The target is the bacterial ribosome maturation factor RimM.

Target sequence: MTEPVKESAERIVLGKVLAPFGLQGWVKVHSESRPITDIGRYRVWQLKQKNVWVDVRVKSFKTQGKGLIAKLEGVNDCNQAEALAGVEIAVTPSQLPALAHGDFYWRDLIGLRVFTTDGVDLGIVDHLMETGANDVLVICGERERLVPFIMDQFVLAVDLAGRRITVDWDPDFE

Starting minibinder sequence: SARVIERDGVRIFLRRRRGRLVVVIRIPLSARRVRGRLFVRYLYLIYFENARGELVLVAAVEYEREERQ

Predicted complex (target, then binder):
């Protein structure tokens, strides 16, 4: 009997616990957030302990030198902190902040079908690339196309419910 | 329709859309061949004409793609 959705992918891994810091149960944290300190904005982390995600309240979070340290509820000495070394840190999508109008998470854009204003099917958003100024959609169809993700200039509509993006882009630009 | 200028592998696409010029410059940087398939890594420079008539660089990205036979 298959259980296709038993292991939901609804968790977003933001980093991991590295090692104890001090004797009072603080832990060093590796963050994949951008900026790296954003991992500390969440009051509850999910920690993957023995293949089970466990909610853990973050009591304190701060920078320490070039690194990050956190004080977690229920982690009060070095032995308890050491037991968490290597444990992944995640949040659920519902914990992510609401985005301003016109801003979108990359994960929500990937997989959407892209049409030009003239109705030409360019294919599916395969991934995005960061360029420092604007993100770029990489769209895979019969040809790969690169469209800057700029609302109201090149991207005219993003319909997440309809799973469609409309772009003002020439299909001949390769 | 787009105008295409190509010299020494550098390709420039120009098209005016809704009264504004869009320019895409594609510069080949390197090439590799995998089992007879040619892959070229390009630098794309994408410019858009602003309301003042100035071309503004809106994206610069390196991307590798398979060349069509």
């Amino acid at each position: 009997m298959t259980e296709p959705v038993k292991e939901s992918a609804e968790r977003i891994v933001l980093g991991k616990v590295l090692a104890p810091f001090g004797l009072q149960g603080w832990v060093k944290v590796h963050s994949e957030s951008r900026p790296i300190t954003d991992i500390g904005r969440y009051r509850v982390w999910q920690l993957k302990q023995k293949n089970v995600w466990v909610d853990v309240r973050v009591k304190s979070f701060k920078t320490q030198g070039k690194g990050l340290i956190a004080k977690l509820e229920g982690v009060n000495d070095c032995n308890q902190a050491e037991a968490l070394a290597g444990v992944e840190i995640a949040v659920t999508p519902s914990q992510l902040p609401a985005l301003a109008h016109g801003d979108f998470y990359w994960r929500d854009l990937i997989g959407l079908r892209v049409f030009t204003t003239d109705g030409v099917d360019l294919g599916i958003v395969d991934h995005l690339m960061e360029t420092g100024a604007n993100d770029v959609l990489v769209i895979c169809g019969e040809r790969e196309r690169l469209v800057p993700f700029i609302m109201d200039q090149f991207v005219l509509a993003v319909d997440l419910a309809g799973r469609r993006i409309t772009v003002d882009w020439d299909p001949d630009f390769e | 329709s787009a105008r295409v200028i190509e010299r020494d592998g550098v390709r420039i696409f120009l098209r005016r859309r809704r009264g504004r010029l869009v320019v895409v410059i594609r510069i080949p940087l390197s090439a590799r061949r995998v089992r007879g398939r040619l892959f070229v890594r390009y630098l794309y420079l994408i410019y858009f004409e602003n309301a003042r008539g100035e071309l503004v660089l809106v994206a610069a990205v390196e991307y590798e793609r398979e060349e069509r036979q």

Every structure here, and every verdict on binding, is computed rather than measured.

## Variant 1: Y44F

The binder's Y44 lies against the target's L146 and E174 and hydrogen-bonds to the E174 backbone. With Y44F, the binder is predicted to bind far less readily, so the starting design remains the running best. No reliable bound arrangement emerges. Only a hydroxyl has been removed, which suggests that this polar group matters.

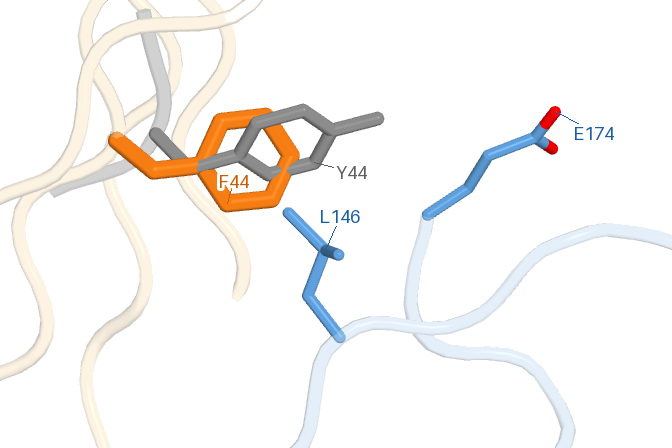
Y44F beside the target's L146 and E174, with the old side chain gray, the new one orange and target residues blue. Each close-up shows one of several predicted models, with close polar atoms joined by dashes; a bond that most other predictions lack is treated as absent in the text.

## Variant 2: F13Y+E62M

The binder's F13 rests on the target's D172 and F173, while E62 grazes target M129. With F13Y+E62M, predicted binding worsens, and the pair is dropped. Y13 keeps only F173, and M62 stays marginal. Binder R26 and Y44 lose their hydrogen bonds to the target's E174 backbone, which may outweigh a new R26 salt bridge to that residue.

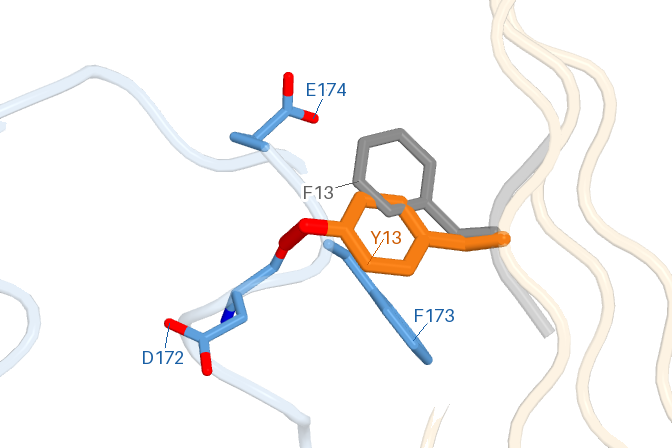
F13Y beside the target's D172, F173 and E174.

## Variant 3: F13Y+R15S+R68L

Alongside F13, this changes binder R15, which salt-bridges target D170, and R68, which pairs with target E174 but sits near the positive R143. Introduce F13Y+R15S+R68L and you get a predicted improvement in binding, and a new running best.

Y13 now hydrogen-bonds to E174, S15 hydrogen-bonds to D170, and L68 makes no lasting contact. Binder A2 also engages the target's D172 and F173. New hydrogen bonds and relief of charge repulsion could both contribute, but no substitution can be credited alone.

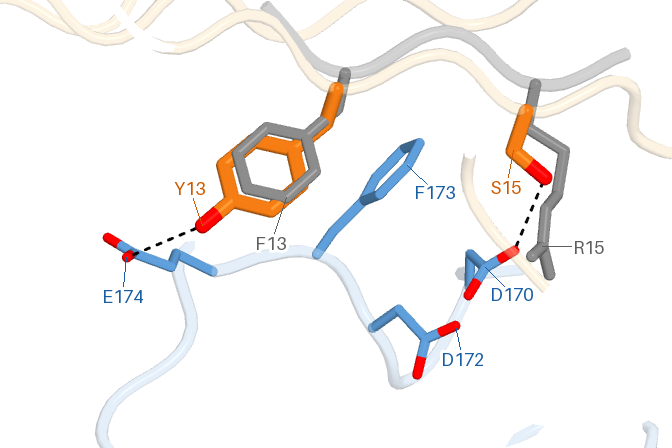
F13Y and R15S with the target's D170, D172, F173 and E174.

## Variant 4: Y13W+L14M

On the binder's second strand, Y13 touches the target's tail from D172 to E174, while L14 only brushes F173. For this binder, Y13W+L14M is predicted to help binding, and both substitutions carry forward. W13 lies on F173 and E174 and hydrogen-bonds to the D172 backbone, while M14 remains peripheral. Tryptophan's broad ring and NH donor plausibly suit this tail, though its effect is not isolated.

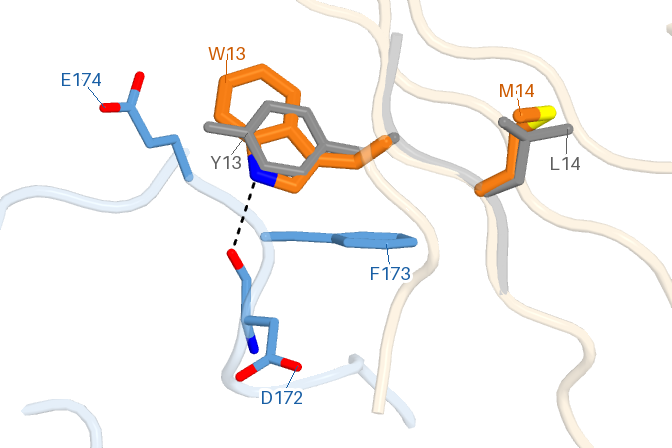
Y13W and L14M near the target's D172, F173 and E174.

## Variant 5: S15K

The binder's S15 hydrogen-bonds to target D170 and touches F173. The thing to know about S15K is that it weakens the modelled interaction, so serine stays. K15 salt-bridges D170, but binder R17 also pairs with D170 and loses the target's T117 and D118. A long cation here may disturb its neighbor's better arrangement.

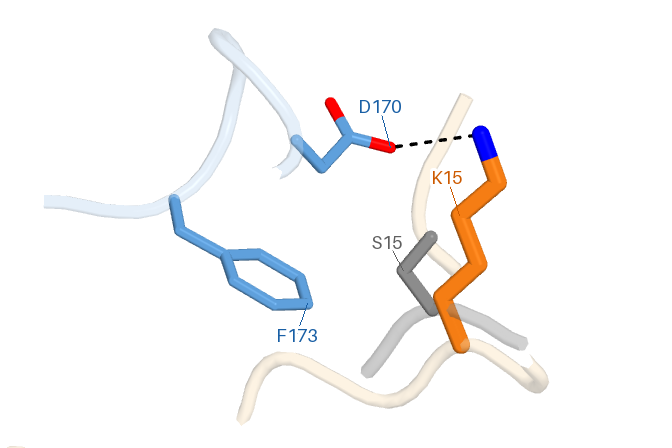
S15K beside the target's D170 and F173.

## Variant 6: A2V+W13P

The backbone of binder A2 hydrogen-bonds to target D170 and D172, and W13 engages the same tail. Upon A2V+W13P, the complex is expected to form less readily, and neither is kept. V2 touches the tail without those hydrogen bonds, and P13 retains only target F173. Proline lacks tryptophan's reach and donor and fits strands poorly, so it may share the blame.

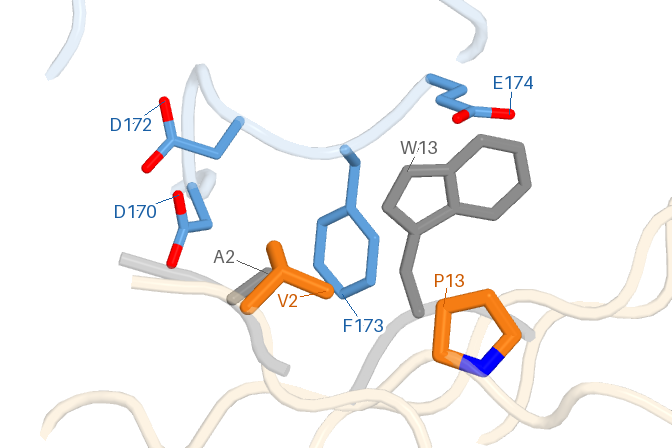
A2V and W13P with the target's D170, D172, F173 and E174.

## Variant 7: W13S+V22R

Binder W13 covers the target's F173 and E174, and V22 sits against its F154 and F173. Carrying W13S+V22R, the binder is predicted to bind far less readily, and the running best stands. S13 keeps only F173, while R22 adds a salt bridge to target D168 and hydrogen bonds to the Q153 and D168 backbones. These apparently cannot offset losing a large ring, placing a charge among aromatics, or both.

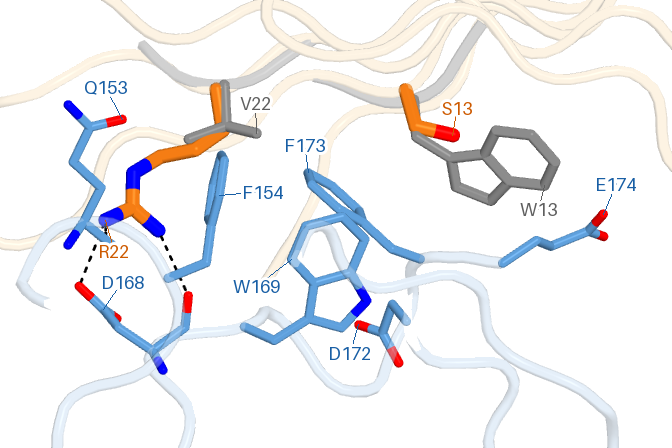
V22R and W13S among target residues including Q153, F154, D168 and F173.

## Variant 8: R17P+F48Y

Binder R17 hydrogen-bonds to target T117 and salt-bridges D118 and D168; F48 leans on target Q153 and F154. With R17P+F48Y, computed binding worsens, and the pair is set aside. Y48 keeps the same partners, whereas P17 hardly reaches the target, so losing arginine's polar network is the likelier cause.

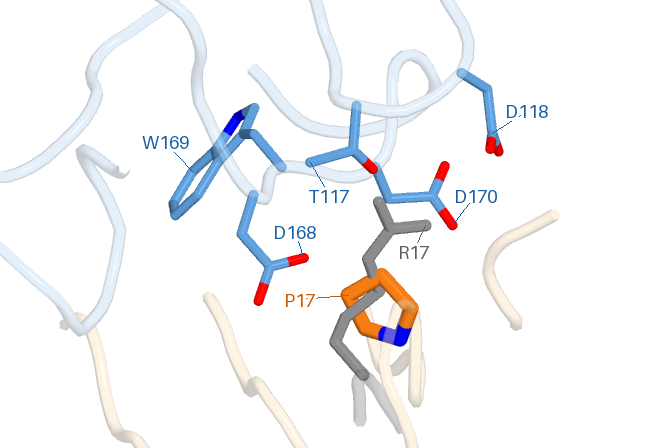
R17P near the target's T117, D118, D168 and D170.

## Variant 9: R18M+F48W+Y63R

Besides F48, this alters binder R18, a loop residue bonded to target D168 and the Q153 backbone, and Y63, which covers target M129, V138 and L146 and hydrogen-bonds to E144. Introduce R18M+F48W+Y63R and you get a steep decline in predicted binding, so none is retained.

M18 loses both polar links, W48 keeps its partners, and R63 salt-bridges E144 but leaves V138. Lost loop contacts and poorer coverage of a hydrophobic patch may both count.

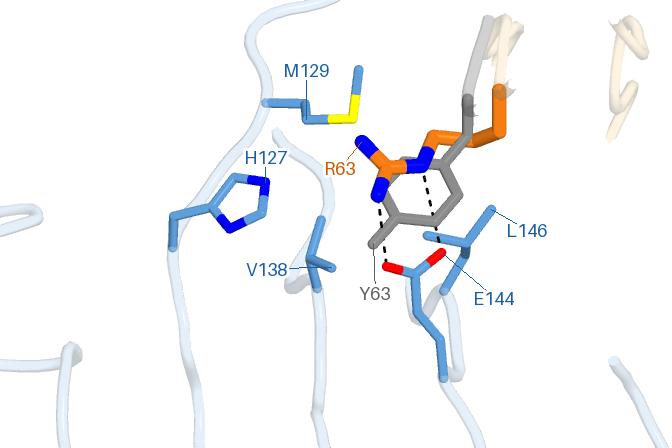
Y63R with the target's M129, V138, E144 and L146.

## Variant 10: R17T+V61A

Binder R17 reaches the target's T117, D118 and D168, and V61 rests on its M129 and T131. For this binder, R17T+V61A is predicted to hinder binding and is discarded. Both replacements only skim the target, probably because they are too short to reach the former partners.

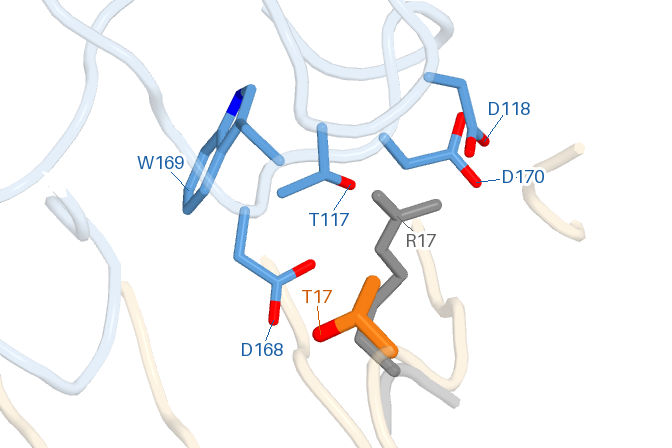
R17T near the target's T117, D118, D168 and D170.

## Variant 11: R17K+R18E

Binder R17 and R18 both salt-bridge the target's D168. R17K+R18E weakens the computed interaction, so both arginines stay. K17 preserves the bonds to target T117, D118 and D168, but E18 finds no stable partner. That points toward the charge reversal beside an aspartate, without proving lysine harmless.

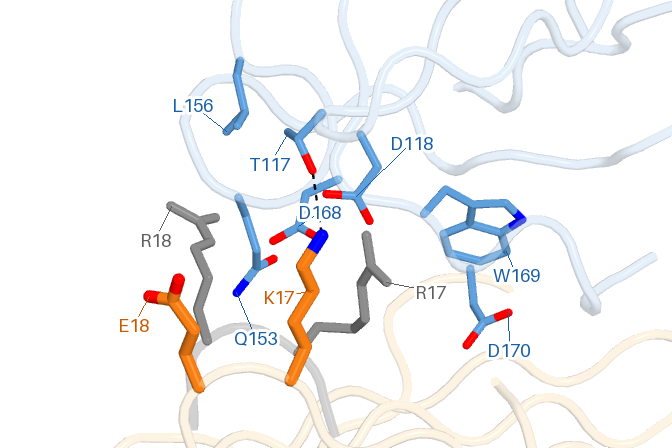
R17K and R18E with target residues including T117, D118, Q153 and D168.

## Variant 12: R18K+Y63H

Binder R18 touches the target's Q153, L156 and D168, while Y63 spans its patch around V138. Upon R18K+Y63H, the complex is predicted to form less readily, and the running best is unchanged. K18 keeps only the D168 salt bridge; H63 still hydrogen-bonds to target E144 but misses V138. Retaining charge and a ring seems insufficient when the surrounding contacts shrink.

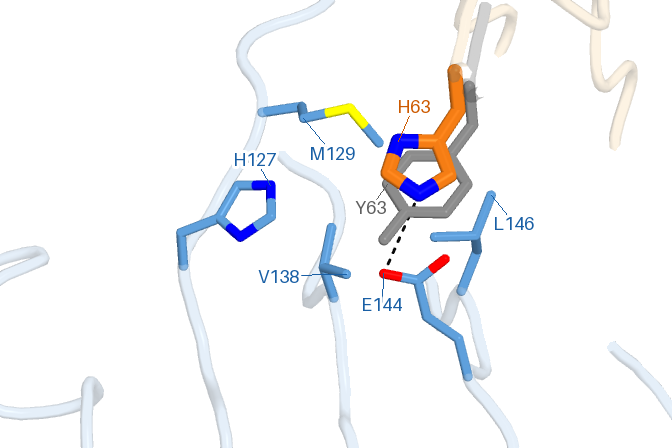
Y63H with the target's M129, V138, E144 and L146.

## Variant 13: Y44R+V61A+R65G

In the binder, Y44 contacts target L146 and E174, V61 meets target M129 and T131, and R65 links target E144 and E174. With Y44R+V61A+R65G, the binder is expected to bind far less readily, and all three are dropped. There is no dependable pose from which to read new contacts. Disrupting three interface positions together presumably removes too much support.

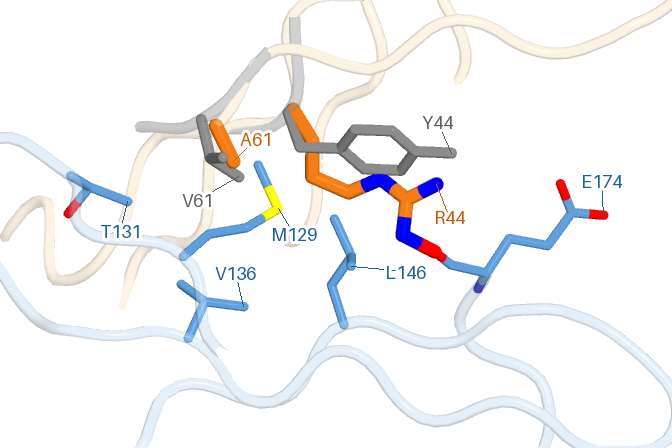
Y44R and V61A with the target's M129, T131, L146 and E174.

## Variant 14: A2G+V58K+A60K

Binder A2 holds the target's tail, V58 touches target I150 and makes a backbone hydrogen bond to N134, and A60 grazes target T131. Under A2G+V58K+A60K, predicted binding worsens sharply, and nothing carries forward. K58 keeps its contacts and adds target Q153 and F154, K60 remains marginal, and G2 largely lets go. That release, or the added charges, may be costly, but the contacts do not clearly explain so large a drop.

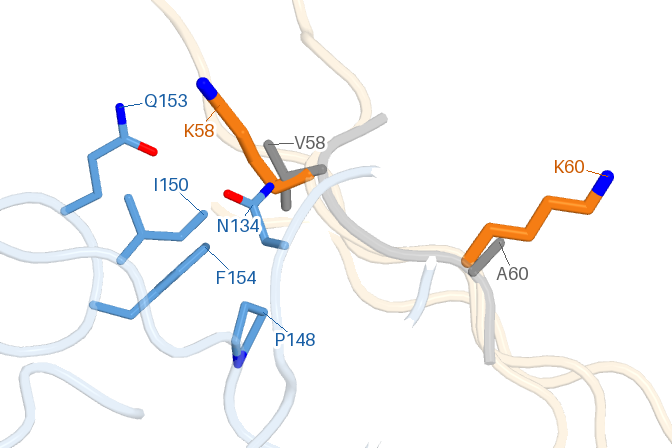
V58K and A60K near the target's N134, I150, Q153 and F154.

## Variant 15: R65Y

The binder's R65 hydrogen-bonds to the target's E144 backbone and salt-bridges E174. Introduce R65Y and you get a decline in modelled binding, so arginine remains. Y65 holds E144 but not E174, and binder Y44 loses its hydrogen bond to E174 too. A positive charge here probably helps position the target's terminal glutamate.

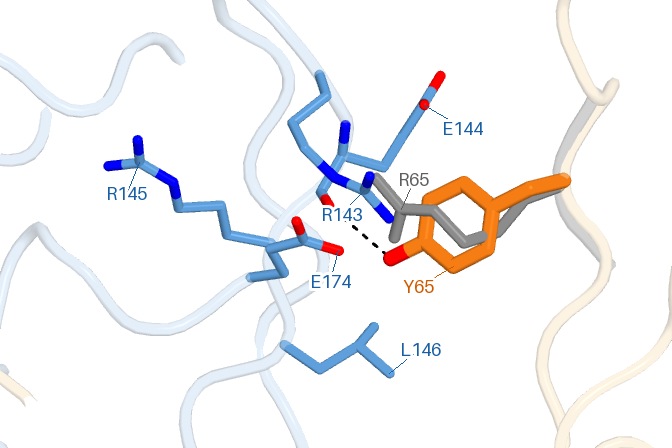
R65Y among target residues including E144, L146 and E174.

## Variant 16: S1R+F48L

Binder S1 scarcely meets the target's D170 and D172, while F48 lies on its Q153 and F154. For this binder, S1R+F48L is predicted to be roughly binding-neutral and is not adopted. R1 gains a salt bridge to target D118, and L48 keeps both partners. Position 48 may not need a ring, although opposing effects could be cancelling.

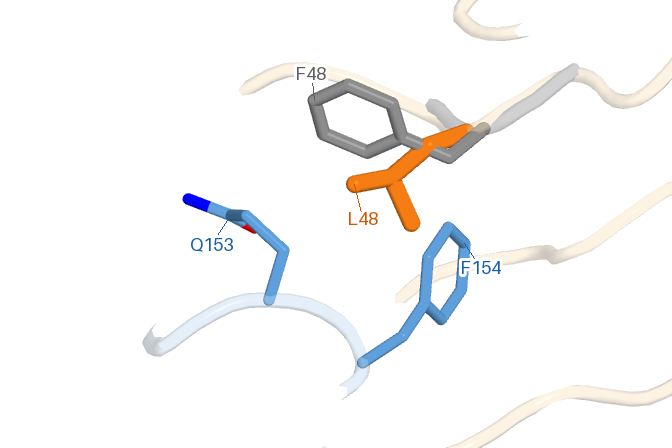
F48L beside the target's Q153 and F154.

## Variant 17: R17E

The binder's R17 sits among the target's D118, D168 and D170. The thing to know about R17E is that it greatly weakens the predicted interaction, so it is rejected. E17 loses the salt bridges and the hydrogen bond to target T117, and puts negative charge near D168 and D170. Repulsion replacing attraction is the likely explanation.

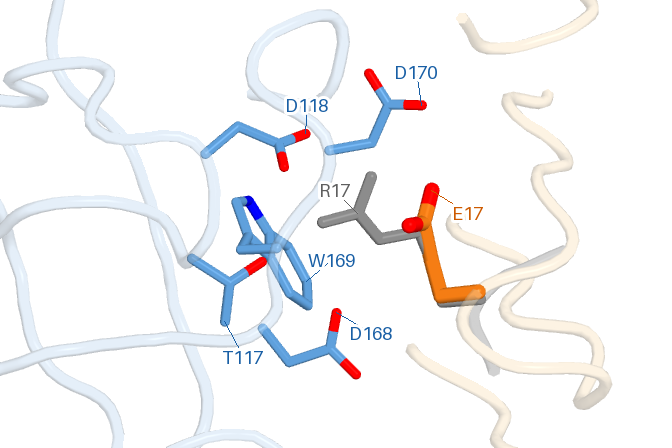
R17E near the target's T117, D118, D168 and D170.

## Variant 18: F48R

The binder's F48, on its fourth strand, rests against target Q153 and F154. Upon F48R, the complex is predicted to form more readily, and this becomes the running best. R48 touches the same residues; binder R17 gains a hydrogen bond to the target's W169 backbone, while A2 loses one to target D170. These contacts do not settle the cause. Arginine may preserve packing through its long chain while adding charge that suits an acidic site.

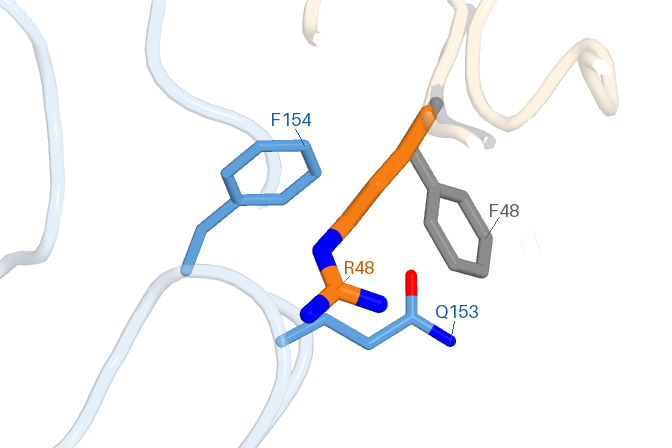
F48R beside the target's Q153 and F154.

## What RimM wants from a binder

The overall best is variant 18, which carries F13W+L14M+R15S+F48R+R68L and is predicted to bind far better than the starting design.

Its sequence: SARVIERDGVRIWMSRRRGRLVVVIRIPLSARRVRGRLFVRYLYLIYRENARGELVLVAAVEYEREELQ

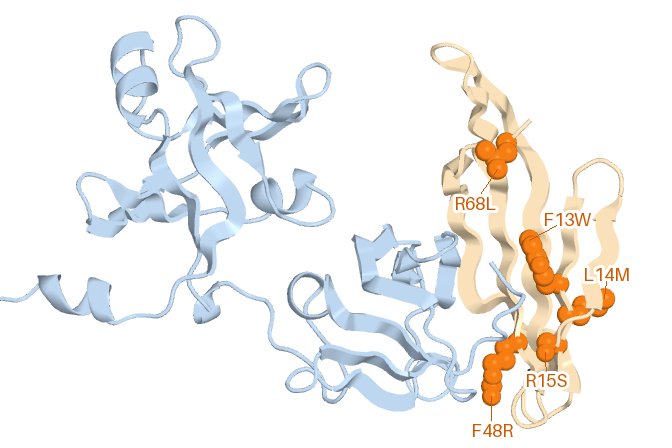
The whole final complex, with the target pale blue, the binder pale orange and side chains that differ from the start as orange spheres.

The predictions favor hydrophobic packing combined with positive charges facing the target's acids. Binder V22, V24 and I46 supply nonpolar side chains for the target's P148, F154, W169 and F173. Binder V61 and Y63 cover the target's M129 region, with tyrosine reaching V138 and bonding to E144, while the backbone of binder V58 bonds to target N134.

Arginines at binder positions 17 and 18 suit the acidic cluster around target D168, and one at 65 suits target E174. Arginine also outperforms phenylalanine at 48. Along the target's tail, the favored binder combination is alanine at 2, a large hydrogen-bonding aromatic at 13, a small polar residue at 15 and tyrosine, with its hydroxyl, at 44.

The predictions argue against acidic residues at 17 or 18, lysine at 15, and shortening side chains that reach several partners, although much of this evidence comes from combined substitutions. An added salt bridge is no guarantee: several variants gain one and still lose predicted binding.